Student: The target is a DUF2203 domain-containing protein from Cystobacterineae, possibly just one domain of it.

Target sequence: MPLLHRTFERVRPWVDRVQRLAEDLEVPGDRSEAALEPLRDERDALLNRIRGELLQIQEMGLEIKGADGLVDFRARRGERHVYLCWRFGENEVSHWHDLQTGIAGRRPIDNPDDFAPTYLS

Starting minibinder: SPITLSAVLEYHAEINFIRHQLLVALRKNADKEAFREIRKRFKALKERIKKAKFKNKKIKKEMLERIDEHLKFIDKVLEILEEEEKRN

In silico complex, binder last:
Amino acid sequence: MPLLHRTFERVRPWVDRVQRLAEDLEVPGDRSEAALEPLRDERDALLNRIRGELLQIQEMGLEIKGADGLVDFRARRGERHVYLCWRFGENEVSHWHDLQTGIAGRRPIDNPDDFAPTYLS
Amino acid sequence: SPITLSAVLEYHAEINFIRHQLLVALRKNADKEAFREIRKRFKALKERIKKAKFKNKKIKKEMLERIDEHLKFIDKVLEILEEEEKRN
């Protein structure tokens, strides 16, 4: 998963910075409008960069469930539709969950042969 | 030794990505060269998948068939564009 790893290595600092900017803008203190405007401009520029990088992953047919690096692959386990799940920092896709349970139902892949990717028509 | 599930998912993602490029080219009314480039990318990916050792041969067959469906569609698009060029 080198492409996903490189993407979130790049995006995660931007997400962290956006969160800090949002906090500063929500609680501005004594700062003037002239001091706040650059923060809004930086936040907006970072959001655009994040969106552009994440769009490439979505164009691969993957579902981003967390901008800090949670990605789902549509798959099947036999006849049952499931998600194969990757989290930033994991070397491989090593977990799965049902469509309805989300991350709360996240389980290790014991038998990789049980799973296959699925295609949209 | 056979490729891992993660490698299978990477091939699957590559197919989807090239398909997206095809859909964009169609939406933008791209020229013949754009469709020839997309065809080249599908053909190259097809050859990489053919050389890979899949544990599940059905998954391999399904991927190759999916790529072949896209290649047939692209050839049809190129035929239409070539016919239009001759008329103009």

Tutor: All structures and binding effects here are computed, by modelling each interface and scoring it, and none is measured.

Student: The first design has N16R. Binder N16 lies against target M60 and hydrogen bonds to its backbone. What does arginine do?

Tutor: Predicted binding is greatly reduced. R16 keeps both interactions and adds a hydrogen bond to the backbone of target L120, while binder F17 loses target E59. The contacts hardly explain so large a drop, though a long, charged side chain may fit poorly here.

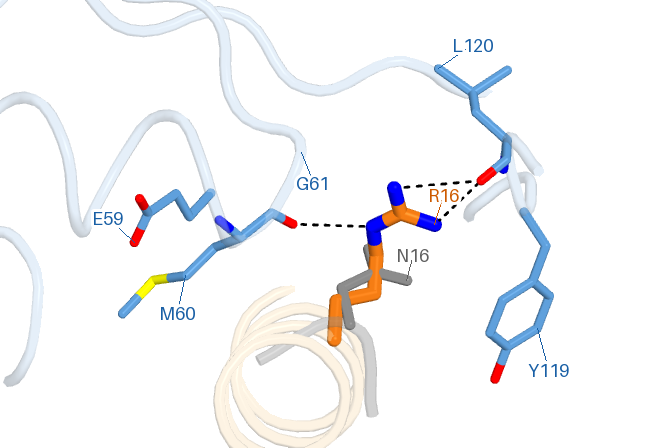
N16R near target E59, M60 and L120, with the old side chain gray, the new one orange and target residues blue. These views use one predicted model apiece and draw its polar contacts as dashes; the discussion ignores those that don't recur across predictions.

Student: What about T4Y? Binder T4 sits in a loop and only grazes target E92.

Tutor: The predicted effect is strongly negative. No reliable bound arrangement emerges, so the tyrosine's contacts and the cause are uncertain.

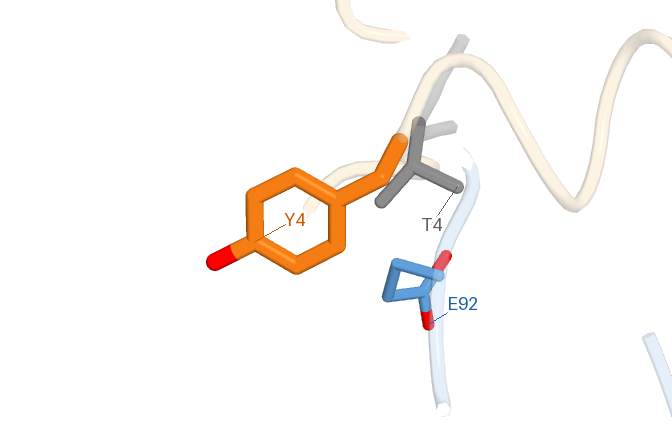
T4Y beside target E92.

Student: In helix 3, binder R66 rests on target Y119 and hydrogen bonds to the backbone of L120. How does R66N fare?

Tutor: Predicted binding is improved, and this becomes the baseline. N66 lacks that hydrogen bond but still touches target Y119, which binder M63 now reaches too. A shorter side chain may let the helix settle around the ring.

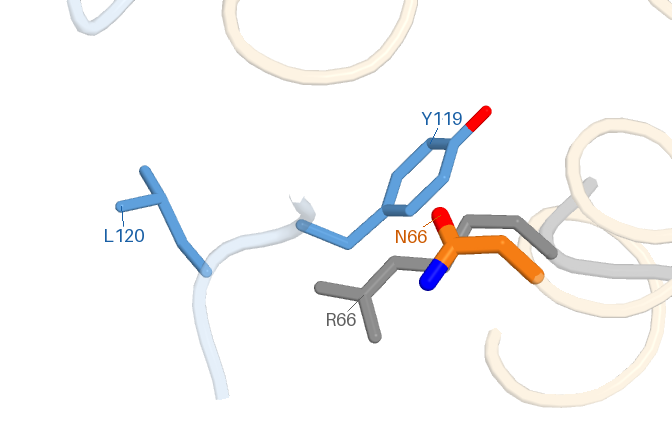
R66N with target Y119 and L120.

Student: Suppose N16D changes the binder asparagine that bonds to target M60's backbone.

Tutor: The modelled interaction gets much weaker. D16 still touches M60, but the hydrogen bond is gone. Binder R19 loses its nonpolar contact with target L120, and small gains elsewhere don't compensate. Aspartate cannot donate a side-chain hydrogen bond as asparagine does. Since arginine also fared badly, the site probably suits a compact, neutral donor.

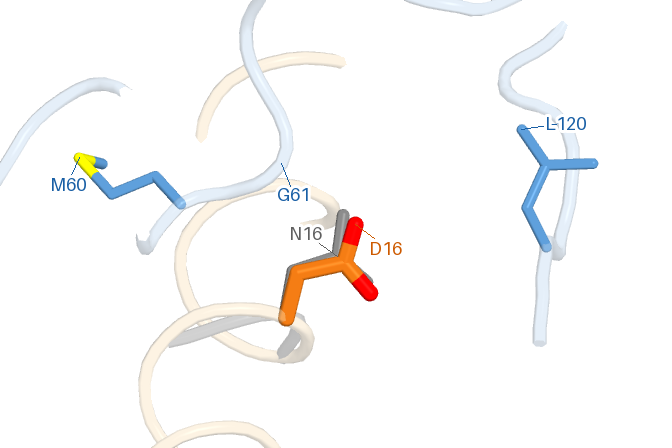
N16D with target M60, G61 and L120.

Student: Binder F17 in the baseline covers target Q56, E59 and M60. Can F17I do the same job?

Tutor: That design is far inferior by the score. I17 reaches only M60. Isoleucine is also hydrophobic, but its branched shape probably cannot replace a broad, flat ring.

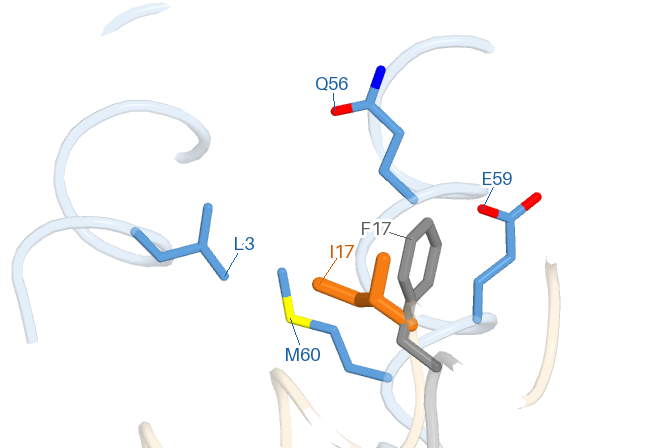
F17I near target Q56, E59 and M60.

Student: Now L9I, H12V and F17K come together. Binder L9 meets target F73, L84 and V93. Binder H12 meets target P117, T118 and Y119, bonding to T118's backbone, and F17 still covers that same patch.

Tutor: The combination is predicted to be deleterious. I9 keeps its partners and adds target P117, V12 retains only Y119, and K17 just brushes E59 and M60. Thinner contact at binder positions 12 and 17 may be the cost, but no single replacement can be blamed.

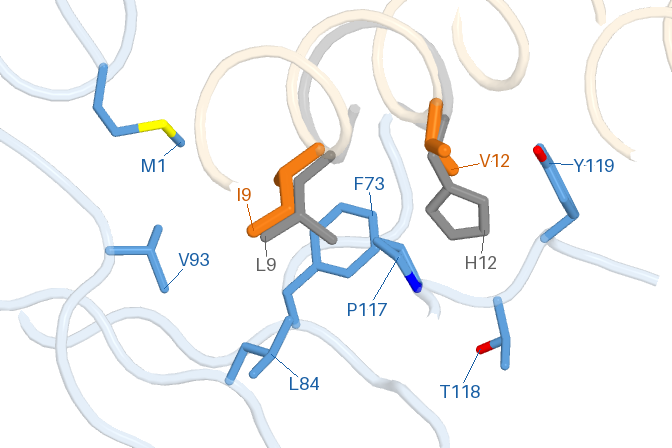
L9I and H12V among target F73, L84, V93, P117, T118 and Y119.

Student: What happens with R19T? Binder R19 lies along target L120 and hydrogen bonds to the backbone of S121.

Tutor: Predicted binding falls sharply. T19 makes no lasting contact with the target. Arginine offers a long nonpolar stem and a hydrogen-bonding tip, and threonine seems too short to reach the target's C-terminus.

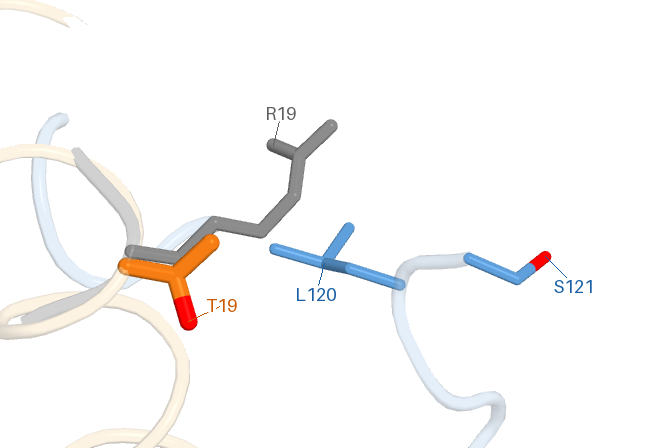
R19T with target L120 and S121.

Student: And I15V, where the binder isoleucine only skims target Y119?

Tutor: Predicted binding is essentially unchanged, so the baseline stays. V15 has no persistent target contact, and binder I59 picks up target P117. The original touch probably contributed little.

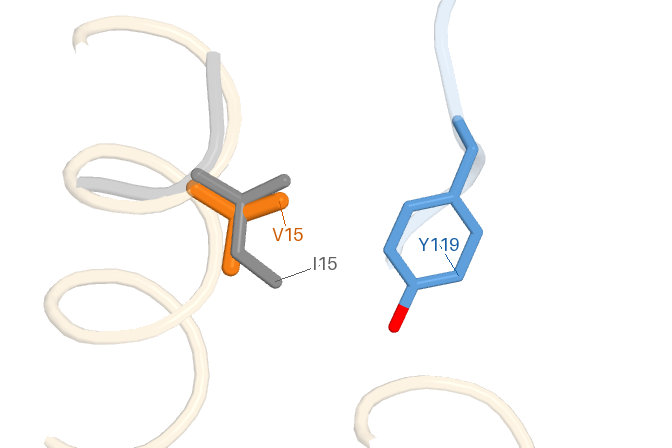
I15V near target Y119.

Student: The next design combines A13M, K53P and I59V. Binder A13 touches target M60, K53 is in a loop without stable target contact, and I59 sits against target A116.

Tutor: The predicted effect is positive, and all three enter the baseline. M13 reaches target L4, M60, L62 and F73. P53 stays off the interface, and V59 keeps A116. The gain comes despite binder K58 nearing the like-charged target R76, and binder H12 and F17 losing contact with target T118 and E59, respectively. Methionine filling a hydrophobic hollow is a plausible reason, although this design cannot separate the three.

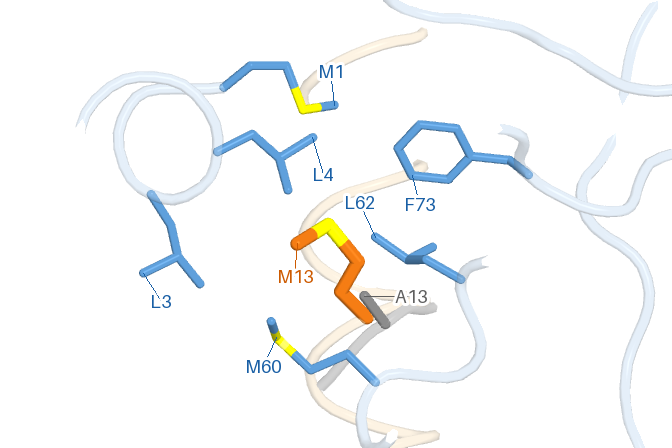
A13M among target L4, M60, L62 and F73.

Student: Binder S6 hydrogen bonds to target E92 and the backbone of V93. How does S6N compare?

Tutor: It is predicted to be neutral and isn't kept. N6 preserves the V93 bond and touches target M1, E92 and V93, but gives up the bond to E92. Binder L5 trades target L84 for F115. Gains and losses seem to cancel.

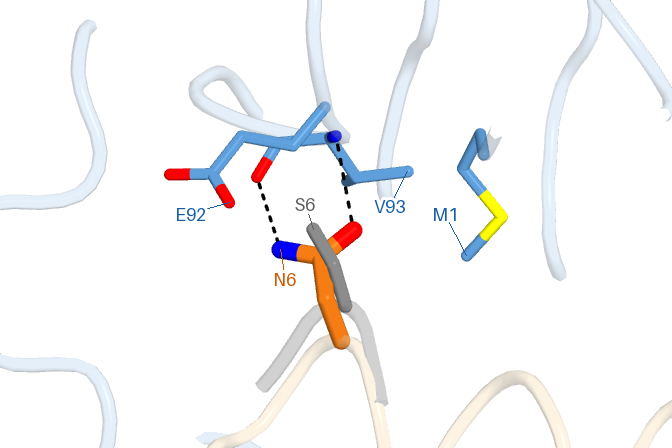
S6N with target M1, E92 and V93.

Student: What does M13Y do, given that binder M13 nestles among target L4, M60, L62 and F73?

Tutor: It makes the modelled interaction much weaker. Y13 keeps three of those partners but loses L4. The hollow may accommodate a flexible, nonpolar chain more easily than a rigid ring bearing a hydroxyl.

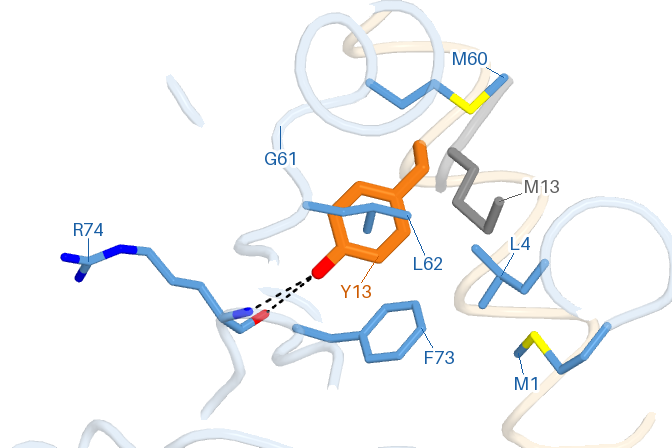
M13Y among target L4, M60, L62 and F73.

Student: Consider A7K, F17Y and V59I together. Binder A7 has no regular target partner, F17 now touches just target M60, and V59 touches target A116.

Tutor: The design is about level by the score, and the baseline stands. K7 stays clear of the target, Y17 keeps M60, and I59 keeps A116. Barring effects that offset each other, either ring serves at binder position 17. Restoring isoleucine at no evident cost also hints that I59V mattered little in the earlier gain.

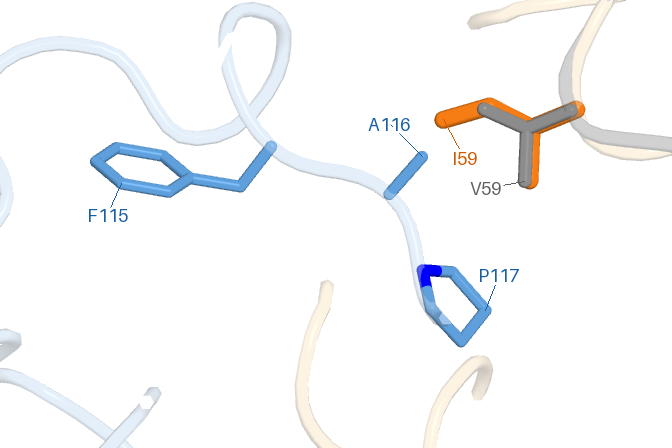
V59I near target F115, A116 and P117.

Student: What about H12Q? Binder H12 contacts target P117 and Y119 and bonds to the backbone of T118.

Tutor: This is predicted to be beneficial and becomes the baseline. Q12 keeps P117 and Y119 but drops the T118 bond. Binder E62 now touches and hydrogen bonds to target Y119, binder N66 bonds to target L120's backbone, and binder K58 is no longer close to target R76. Glutamine may help the target's tail settle against helix 3 while keeping the reach to P117 that valine lacked.

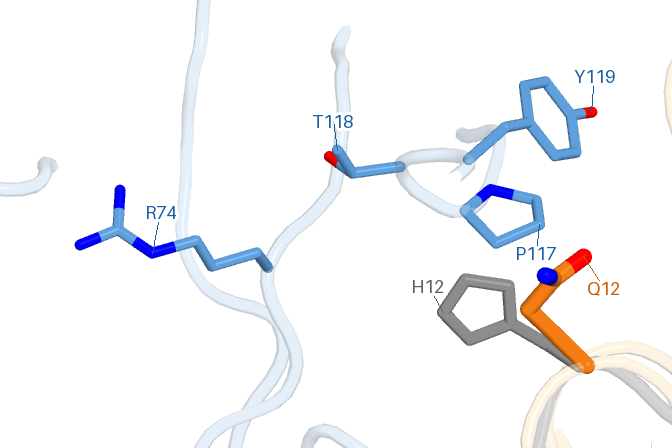
H12Q with target P117, T118 and Y119.

Student: Then come M13S, N16A and E62A. Binder M13 contacts target M60, L62 and F73. Binder N16 touches target M60 and L120, with its bond to M60's backbone, and binder E62 has its new hold on target Y119.

Tutor: Predicted binding is heavily reduced. S13 only brushes the hollow, A16 keeps M60 without the hydrogen bond, and A62 loses steady contact. Binder S6 and E10 also lose their bonds to target E92 and M1. Shortening all three probably strips away both burial and polar anchoring, in unknown shares.

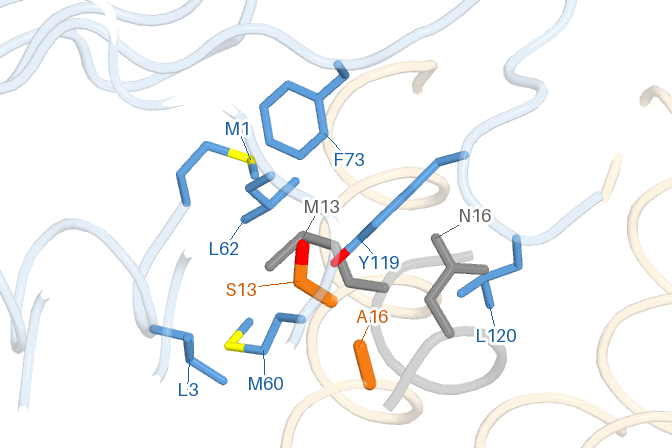
M13S and N16A near target M60, L62, F73 and L120.

Student: How does R19Y go, replacing the binder arginine that holds target L120 and S121?

Tutor: It is inferior by the score, though the drop is smaller than threonine's. Y19 touches both residues and keeps the bond to S121's backbone, but binder H70 loses contact with S121. Reach seems to help, and arginine's positive charge may additionally suit the carboxylate ending the modelled target chain.

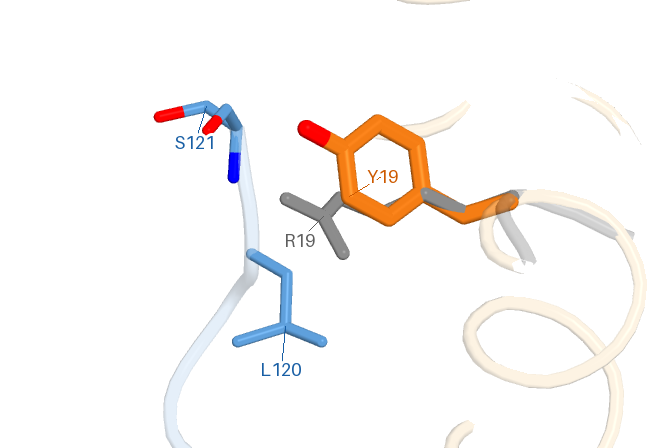
R19Y with target L120 and S121.

Student: Binder E69 makes only glancing contact with target S121. What is predicted for E69L?

Tutor: A large negative effect. L69 has no stable target contact, binder V59 loses target A116, and binder H70 loses its hydrogen bond to target L120's backbone. Helix 3 may shift, though the glutamate's own slight contact doesn't explain why.

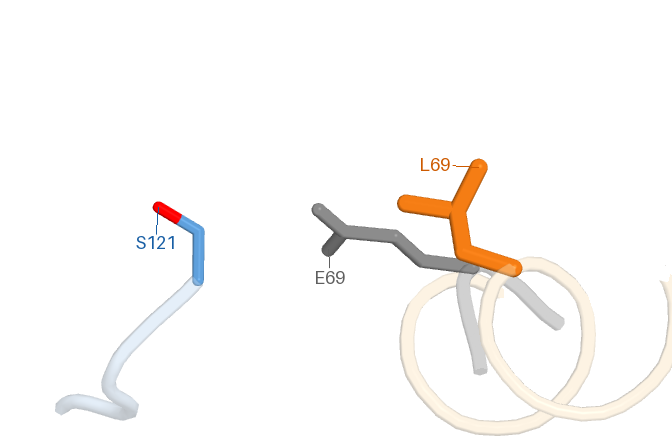
E69L near target S121.

Student: And A34V, in helix 2, where the binder alanine has no consistent target contact?

Tutor: Predicted binding stays about the same, as does the baseline. V34 is also away from the target, so the extra bulk presumably has little to act on.

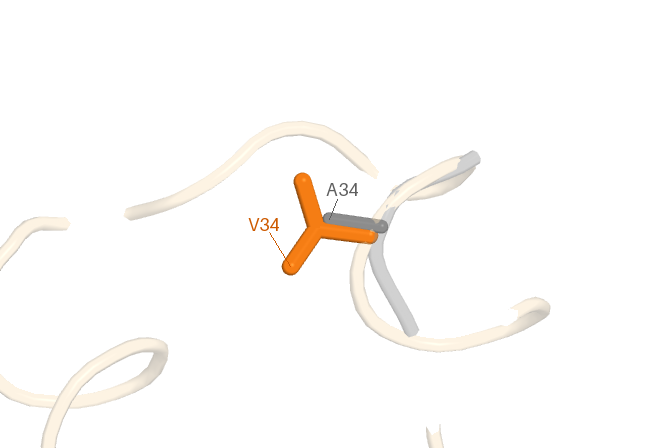
A34V, with no target residue close enough to be drawn.

Student: What about E62Y? Binder E62 lies against target Y119 and hydrogen bonds to it.

Tutor: The modelled interaction gets far weaker. Y62 merely grazes target Y119 and S121. Binder N16 and R19 both lose target L120, and R19 loses its bond to target S121. As alanine also lost hold of Y119, glutamate's length and hydrogen-bond acceptor may help position the whole tail.

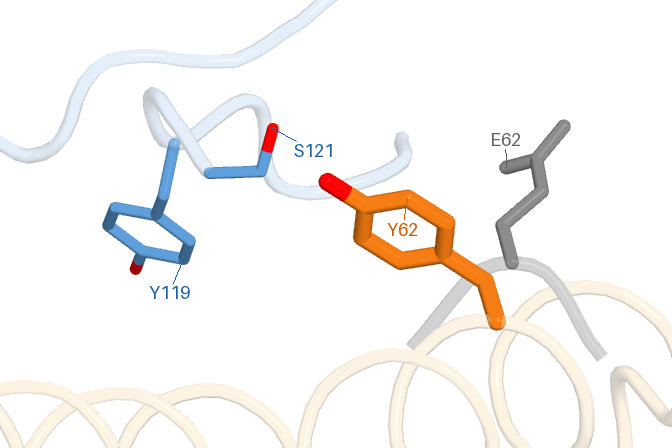
E62Y with target Y119 and S121.

Student: Which design comes out best overall?

Tutor: The one carrying H12Q, A13M, K53P, I59V and R66N. Its predicted binding is greatly improved over the start, and its interface is modelled with confidence.

Final sequence: SPITLSAVLEYQMEINFIRHQLLVALRKNADKEAFREIRKRFKALKERIKKAPFKNKKVKKEMLENIDEHLKFIDKVLEILEEEEKRN

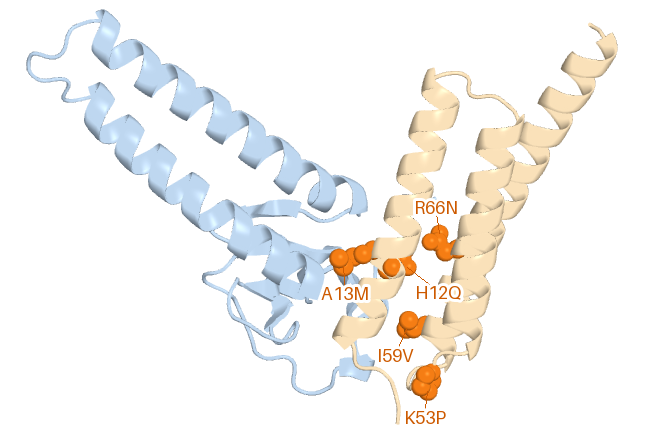
The final complex, with the target pale blue, the binder pale orange and side chains that differ from the start as orange spheres.

Student: So what does this target want from a binder?

Tutor: The predictions favor a hydrophobic face on helix 1. Binder L5 and L9 cover the target patch around L84, and a flexible methionine at binder position 13 fits among target M60, L62 and F73. Beside target M60, they favor an aromatic ring at binder position 17 and a neutral asparagine at 16. Binder S6, E10 and H20 add hydrogen bonds to target E92, M1 and E59, and binder K55 forms a salt bridge with target D113.

They also favor enclosing the target's tail, P117 to S121, with polar side chains of suitable length: binder Q12, R19, E62, N66 and H70, supported by the nonpolar V8 and M63. Several of these bond to the tail's backbone.

In the binder, the predictions argue against charge at 16, tyrosine at 13 or 62, isoleucine at 17 and a short side chain at 19. Conservative changes at 6, 15 and 34 look tolerable, but T4Y and E69L warn that a position with little target contact can still be costly to change.